# Shaping a nanobody interface against a KTSC domain-containing protein

The starting design was a nanobody whose three binding loops, CDR1, CDR2 and CDR3, lay across the strands and adjoining loops of a KTSC domain-containing protein from Bradyrhizobium. All structures and outcomes here were computed, not measured.

Target sequence: MSHAQMSQAYVIEVSDRTAGIVVSDNRGFCFFSSDRAFDGLDGGYFGSARAAERAVRALLQQRRPAS

Starting design: QVQLQESGGGLVQAGGSLRLSCAASGTISNIILSGWYRQAPGKQREWVAGISRGGRTNYADFVKGRFTISRDNAKNTVFLQMNSLKPEDTAVYYCNRYILSDGRFYEPWGKGTQVTVSS

The predicted pose of the binder on its target:
Amino acid sequence: MSHAQMSQAYVIEVSDRTAGIVVSDNRGFCFFSSDRAFDGLDGGYFGSARAAERAVRALLQQRRPAS
Amino acid sequence: QVQLQESGGGLVQAGGSLRLSCAASGTISNIILSGWYRQAPGKQREWVAGISRGGRTNYADFVKGRFTISRDNAKNTVFLQMNSLKPEDTAVYYCNRYILSDGRFYEPWGKGTQVTVSS
Repeated sequence: MSHAQMSQAYVIEVSDRTAGIVVSDNRGFCFFSSDRAFDGLDGGYFGSARAAERAVRALLQQRRPAS
Repeated sequence: QVQLQESGGGLVQAGGSLRLSCAASGTISNIILSGWYRQAPGKQREWVAGISRGGRTNYADFVKGRFTISRDNAKNTVFLQMNSLKPEDTAVYYCNRYILSDGRFYEPWGKGTQVTVSS
């Protein structure tokens, strides 16, 4: 709660993996990837942190392994 | 522990320039995003600029075109070049990092550096 005032950053975690963060601005939530596996979503804008989480989860469900 | 130290602040006339530096010390892994924020007396701290893992930059609307964020990965240092400064840019400027370490998210902040722009 108080954290959102300073940075408005939210950690995106799915399936025991930290994928990155989203930072809110006047256009929405921008995703910043923490790992090469999620770089395809880097710089993307989402309507909410939950929307970004869904996109990350969908990416992980692809059968291509991330090493 | 990661410690951040800002430098480069000072007193400058309107229209002038300053270059802020944010050096990191300690063991640093996976930095997701490095950022600059500012806070004027009686106001909320506000985001100024950020640079991602891959080097992509973002700026708040009020600073677009006047400020440039950059970094030197070899020195673990992030810079903010501030041009065409205005009195309303007067604030304490803070840097931070968003770091993922051992599965935990860590957000160190510097102590800040004062920028004062006189008319």

Numbering is sequential along each chain and follows no antibody scheme. In CDR1, binder Ile32 and Leu33 rested on target Ile21 and Phe32. In CDR2, binder Ser52 also met target Phe32, while Arg53 and Arg56 formed salt bridges to target Asp39 and Asp42, respectively. From CDR3, Tyr98, Leu100 and Phe105 together covered target Ala9, Val11, Thr18 and Ile21.

## CDR2 and CDR3 over the target's strands

In trial 1, S52T ranked lower than the baseline, the best design so far. Binder Thr52 still touched target Phe32, but the nanobody shifted and its Arg53 lost the salt bridge to target Asp39. There may have been too little room for threonine's extra methyl group.

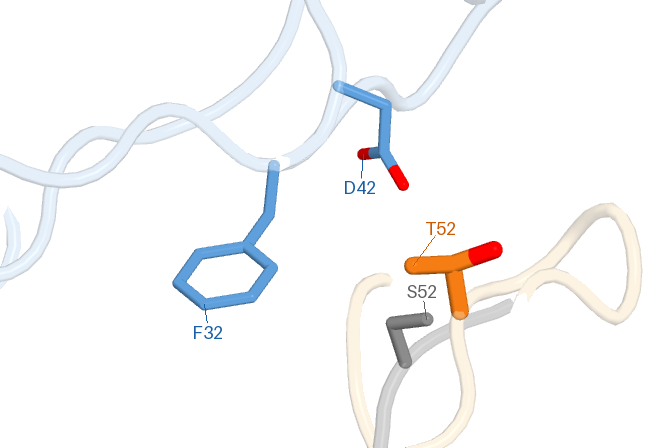
S52T beside target Phe32 and Asp42, with the old side chain gray, the new one orange and target residues blue. Only one of the repeated predictions is pictured each time, with dashes for its possible hydrogen bonds; the description keeps to bonds found in a majority of the models.

Trial 2, S101R, left computed binding about the same. Neither serine nor arginine made a lasting contact with the target, so the added charge apparently found no partner. Like all neutral or unfavorable changes, it was not carried forward.

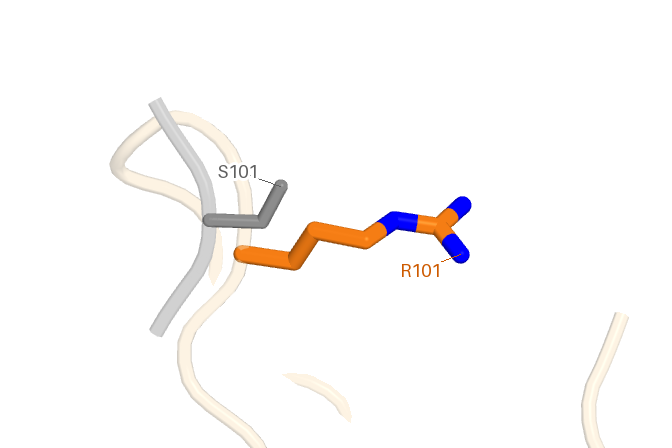
S101R, with no target residue near enough to be drawn.

With F105L in trial 3, predicted affinity increased, and the change entered the baseline. The phenylalanine had lain against target Val11 and Ile21, whereas leucine met Ala9 and Ile21. Binder Tyr98 now reached target Val23, and binder Leu100 reached target Val11 and Gly20. The smaller side chain may have let its neighbors settle onto this nonpolar patch, outweighing the loss of a hydrogen bond from binder Asn30 to the target backbone.

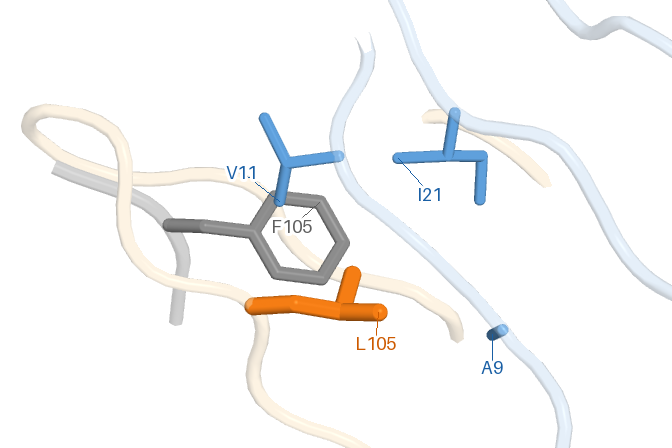
F105L with target Ala9, Val11 and Ile21.

Y98L, in trial 4, ranked far worse. Tyrosine had spanned target Ala9, Ile21 and Val23, but leucine retained only Ile21. Although hydrophobic, it seemed too short to cover the patch.

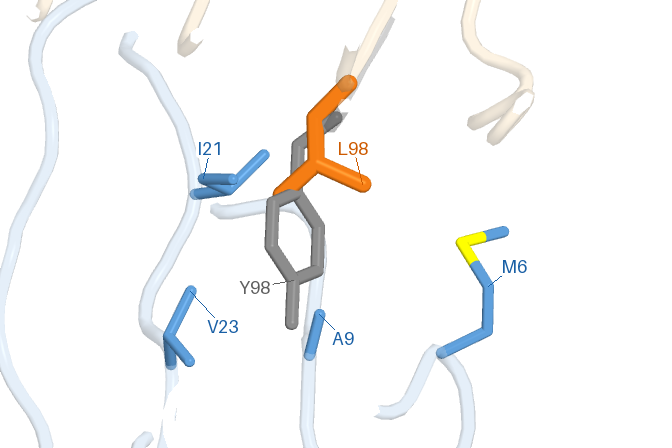
Y98L with target Met6, Ala9, Ile21 and Val23.

Trial 5 introduced R56K and came out level with the baseline. Lysine stayed against target Asp42, exchanging arginine's salt bridge for a hydrogen bond to that residue's backbone. One polar interaction plausibly compensated for the other.

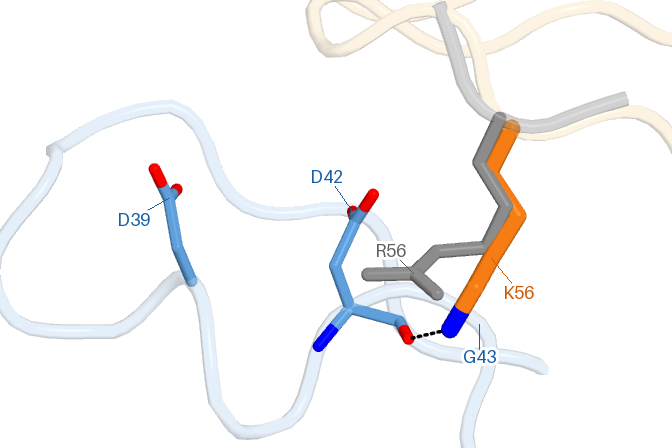
R56K near target Asp39, Asp42 and Gly43.

The ranking also held steady for R56F in trial 6. The ring gave up the salt bridge and leaned on target Phe32 and Gly43, while binder Asn58 gained a hydrogen bond to target Tyr45. A positive charge at binder position 56 thus appeared replaceable.

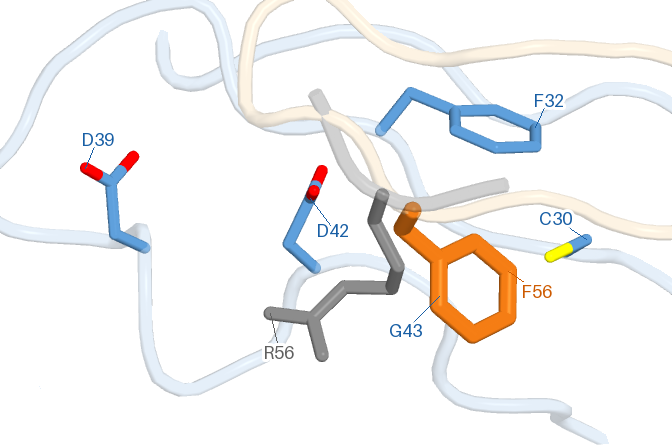
R56F among target residues including Phe32, Asp42 and Gly43.

In trial 7, Y98K made little difference to predicted affinity. Lysine touched target Ala9, Ile21 and Val23, just as tyrosine had. Elsewhere, binder Asn30 regained its hydrogen bond and Leu105 lost contact with target Ile21. Lysine's long hydrocarbon stem can lie along a nonpolar surface, so the contrast with leucine suggested that reach mattered more than aromaticity.

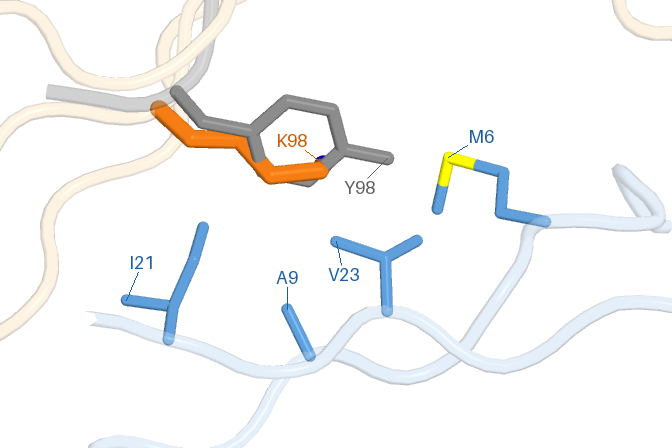
Y98K with target Met6, Ala9, Ile21 and Val23.

## Around target Phe32 and the acidic edge

Computed binding went down sharply with I32S in trial 8. Binder Ile32 had nestled against target Ile21, Phe32 and Ser34, of which serine kept only Ile21. The nanobody moved, and its Leu105 came away from target Ala9 and Ile21. A small polar group probably could not fill the space that isoleucine had occupied in seating the binder.

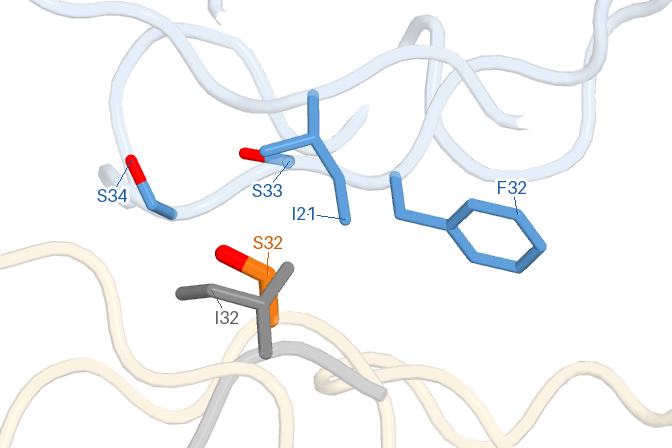
I32S beside target Ile21, Phe32, Ser33 and Ser34.

Trial 9, G54I, came out ahead in the prediction and joined F105L in the baseline. Glycine had made no persistent contact, whereas isoleucine rested against target Asp42. The gain may have come from covering additional target surface without sacrificing existing contacts.

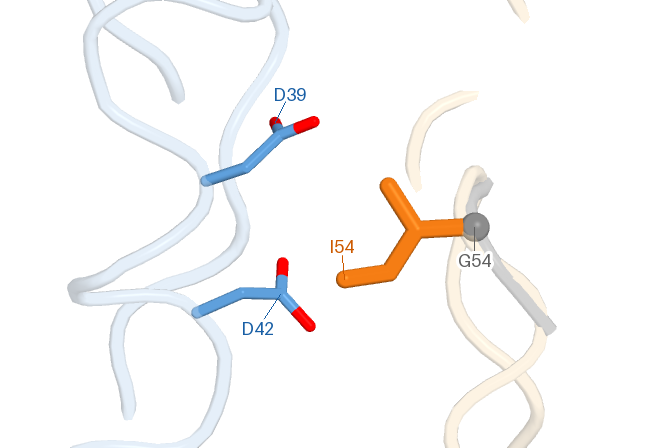
G54I near target Asp39 and Asp42.

R53S ranked lower in trial 10. Arginine had hydrogen-bonded to the backbone of target Ser33, lain along Ser34 and paired with the charge of Asp39. Serine only grazed target Ser33, presumably lacking both the length and the charge to engage this acidic edge.

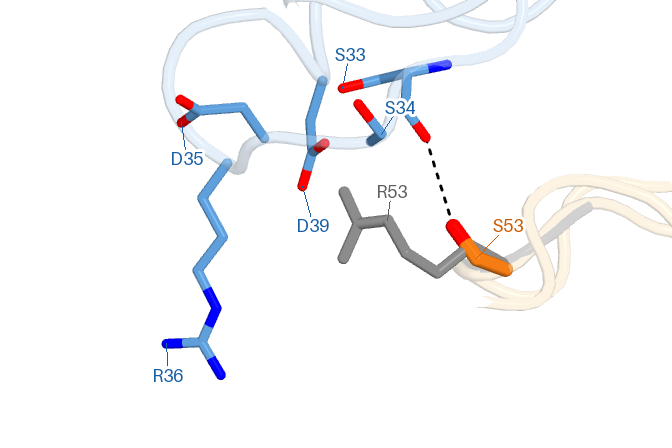
R53S facing target Ser33, Ser34, Asp35, Arg36 and Asp39.

Predicted affinity decreased with L33F in trial 11. Both the old and new side chains touched target Phe32, so the contacts did not explain the decline. A rigid, bulkier ring may simply have fitted less comfortably.

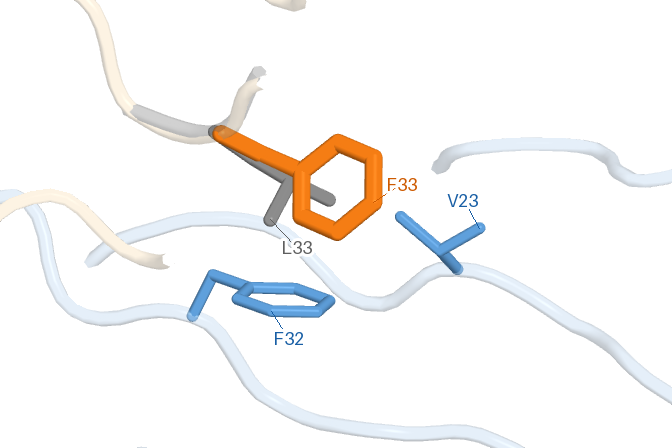
L33F with target Val23 and Phe32.

Trial 12, L33V, ranked roughly even with the baseline. Valine preserved the contact with target Phe32. Binder Tyr59 gained a backbone hydrogen bond to target Arg27, while binder Arg56 and Leu100 parted from target Gly43 and Gly20, respectively. A smaller aliphatic group seemed sufficient, but leucine was retained.

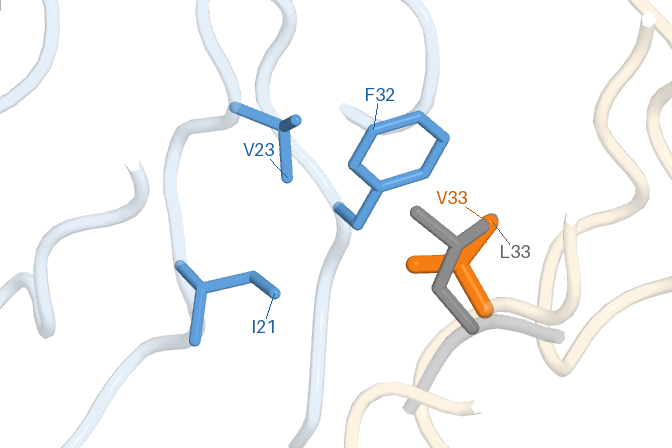
L33V with target Ile21, Val23 and Phe32.

In trial 13, R53H came out behind in the prediction. Histidine kept the hydrogen bond to the backbone of target Ser33, but it no longer lay against Ser34 and offered Asp39 a hydrogen bond in place of a salt bridge. Together with R53S, this suggested that the site favored arginine's length and dependable positive charge.

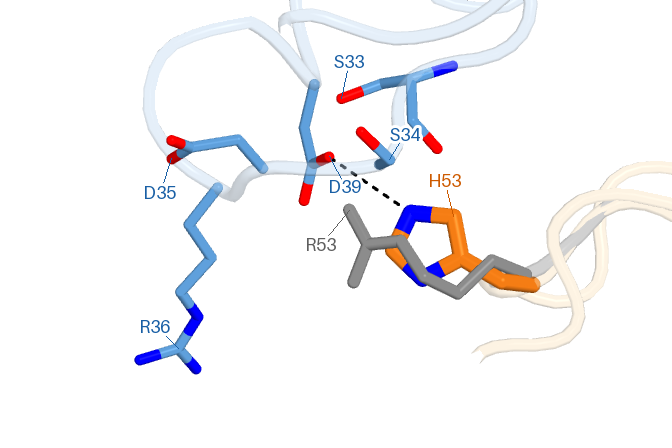
R53H facing target Ser33, Ser34, Asp35, Arg36 and Asp39.

I32M ranked worse in trial 14. Methionine kept target Ile21 and Ser34 and added Gly20 and Ser33, but lost Phe32, while binder Leu100 lost target Gly20. Serine had also given up target Phe32, so isoleucine's branched, nonpolar shape may have been particularly suited to meeting that ring.

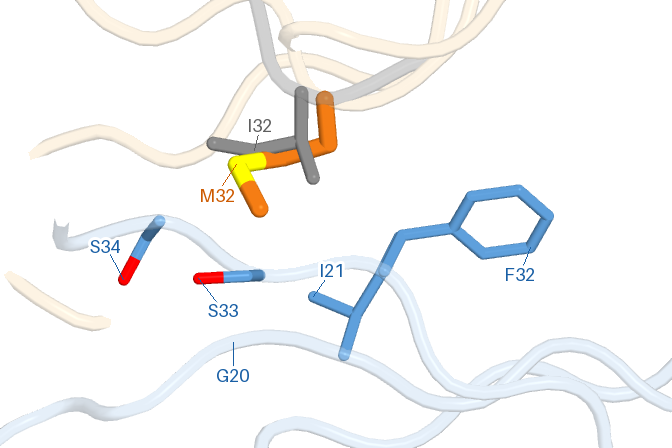
I32M beside target Gly20, Ile21, Phe32, Ser33 and Ser34.

## The nonpolar face and its rim

With L100E in trial 15, computed binding went down. Leucine had covered target Val11, Gly20 and Ile21, whereas glutamate lay against target Thr18 and hydrogen-bonded to it. That bond, even with contacts regained by binder Asn30 and Arg53, apparently did not repay the lost nonpolar packing.

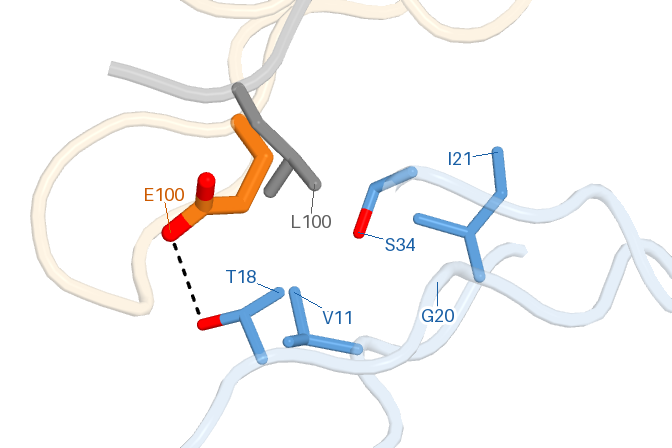
L100E among target Val11, Thr18, Gly20, Ile21 and Ser34.

Trial 16, L33N, ranked below the baseline. Asparagine still touched target Phe32, and binder Arg56 lost target Gly43, but the same had happened with the neutral valine change. The likelier cost was placing a polar amide against an aromatic surface.

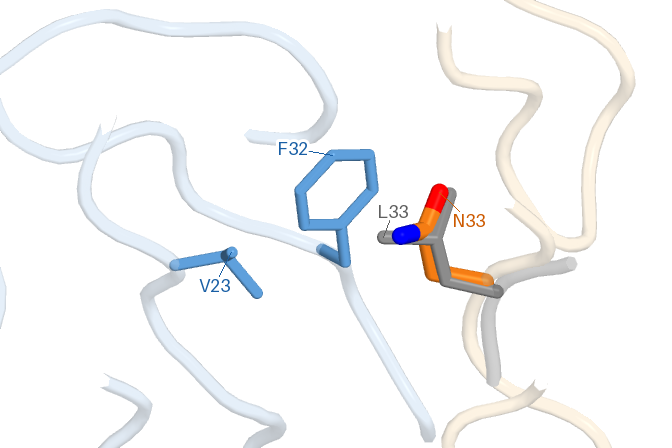
L33N with target Val23 and Phe32.

R56T increased predicted affinity in trial 17 and was kept. Threonine replaced the salt bridge to target Asp42 with a hydrogen bond and let go of Gly43. Target Arg27 gained a hydrogen bond to the backbone of binder Tyr59 and a salt bridge to binder Asp61. The compact side chain may have let this stretch approach the target in a way that lysine and phenylalanine had not, although those were tried before Ile54 was present.

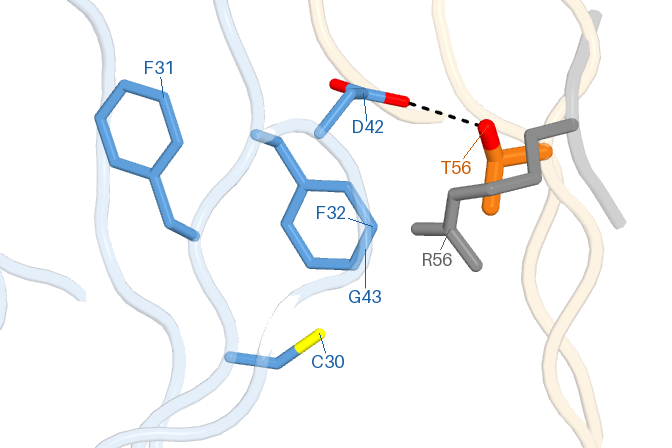
R56T among target residues including Phe32, Asp42 and Gly43.

## The interface as a whole

The best design combined F105L, G54I and R56T. It ranked far higher than the starting design, and its interface was predicted with confidence.

Final design: QVQLQESGGGLVQAGGSLRLSCAASGTISNIILSGWYRQAPGKQREWVAGISRIGTTNYADFVKGRFTISRDNAKNTVFLQMNSLKPEDTAVYYCNRYILSDGRLYEPWGKGTQVTVSS

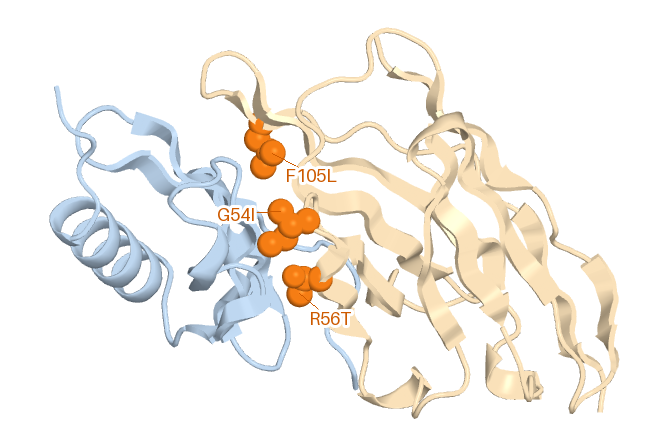
The final complex, with the target pale blue, the binder pale orange and the side chains that differ from the start shown as orange spheres.

On the target's nonpolar face, around Ile21 and Phe32, the predictions favored a binder with isoleucine at position 32, leucine or valine at 33, a long side chain such as tyrosine or lysine at 98, and leucines at 100 and 105. At the acidic edge, they favored binder Ser52, Arg53 paired with target Asp39, and binder Ile54 and Thr56 against target Asp42, accompanied by contacts from binder Tyr59 and Asp61 to target Arg27.

The predictions disfavored the polar replacements tried at binder positions 32, 33 and 100, shorter side chains at 53 and 98, added bulk at 33 and 52, and methionine at 32. Overall, they rewarded nonpolar side chains of well-matched shape over the strands, bordered by polar groups able to reach the target's charges.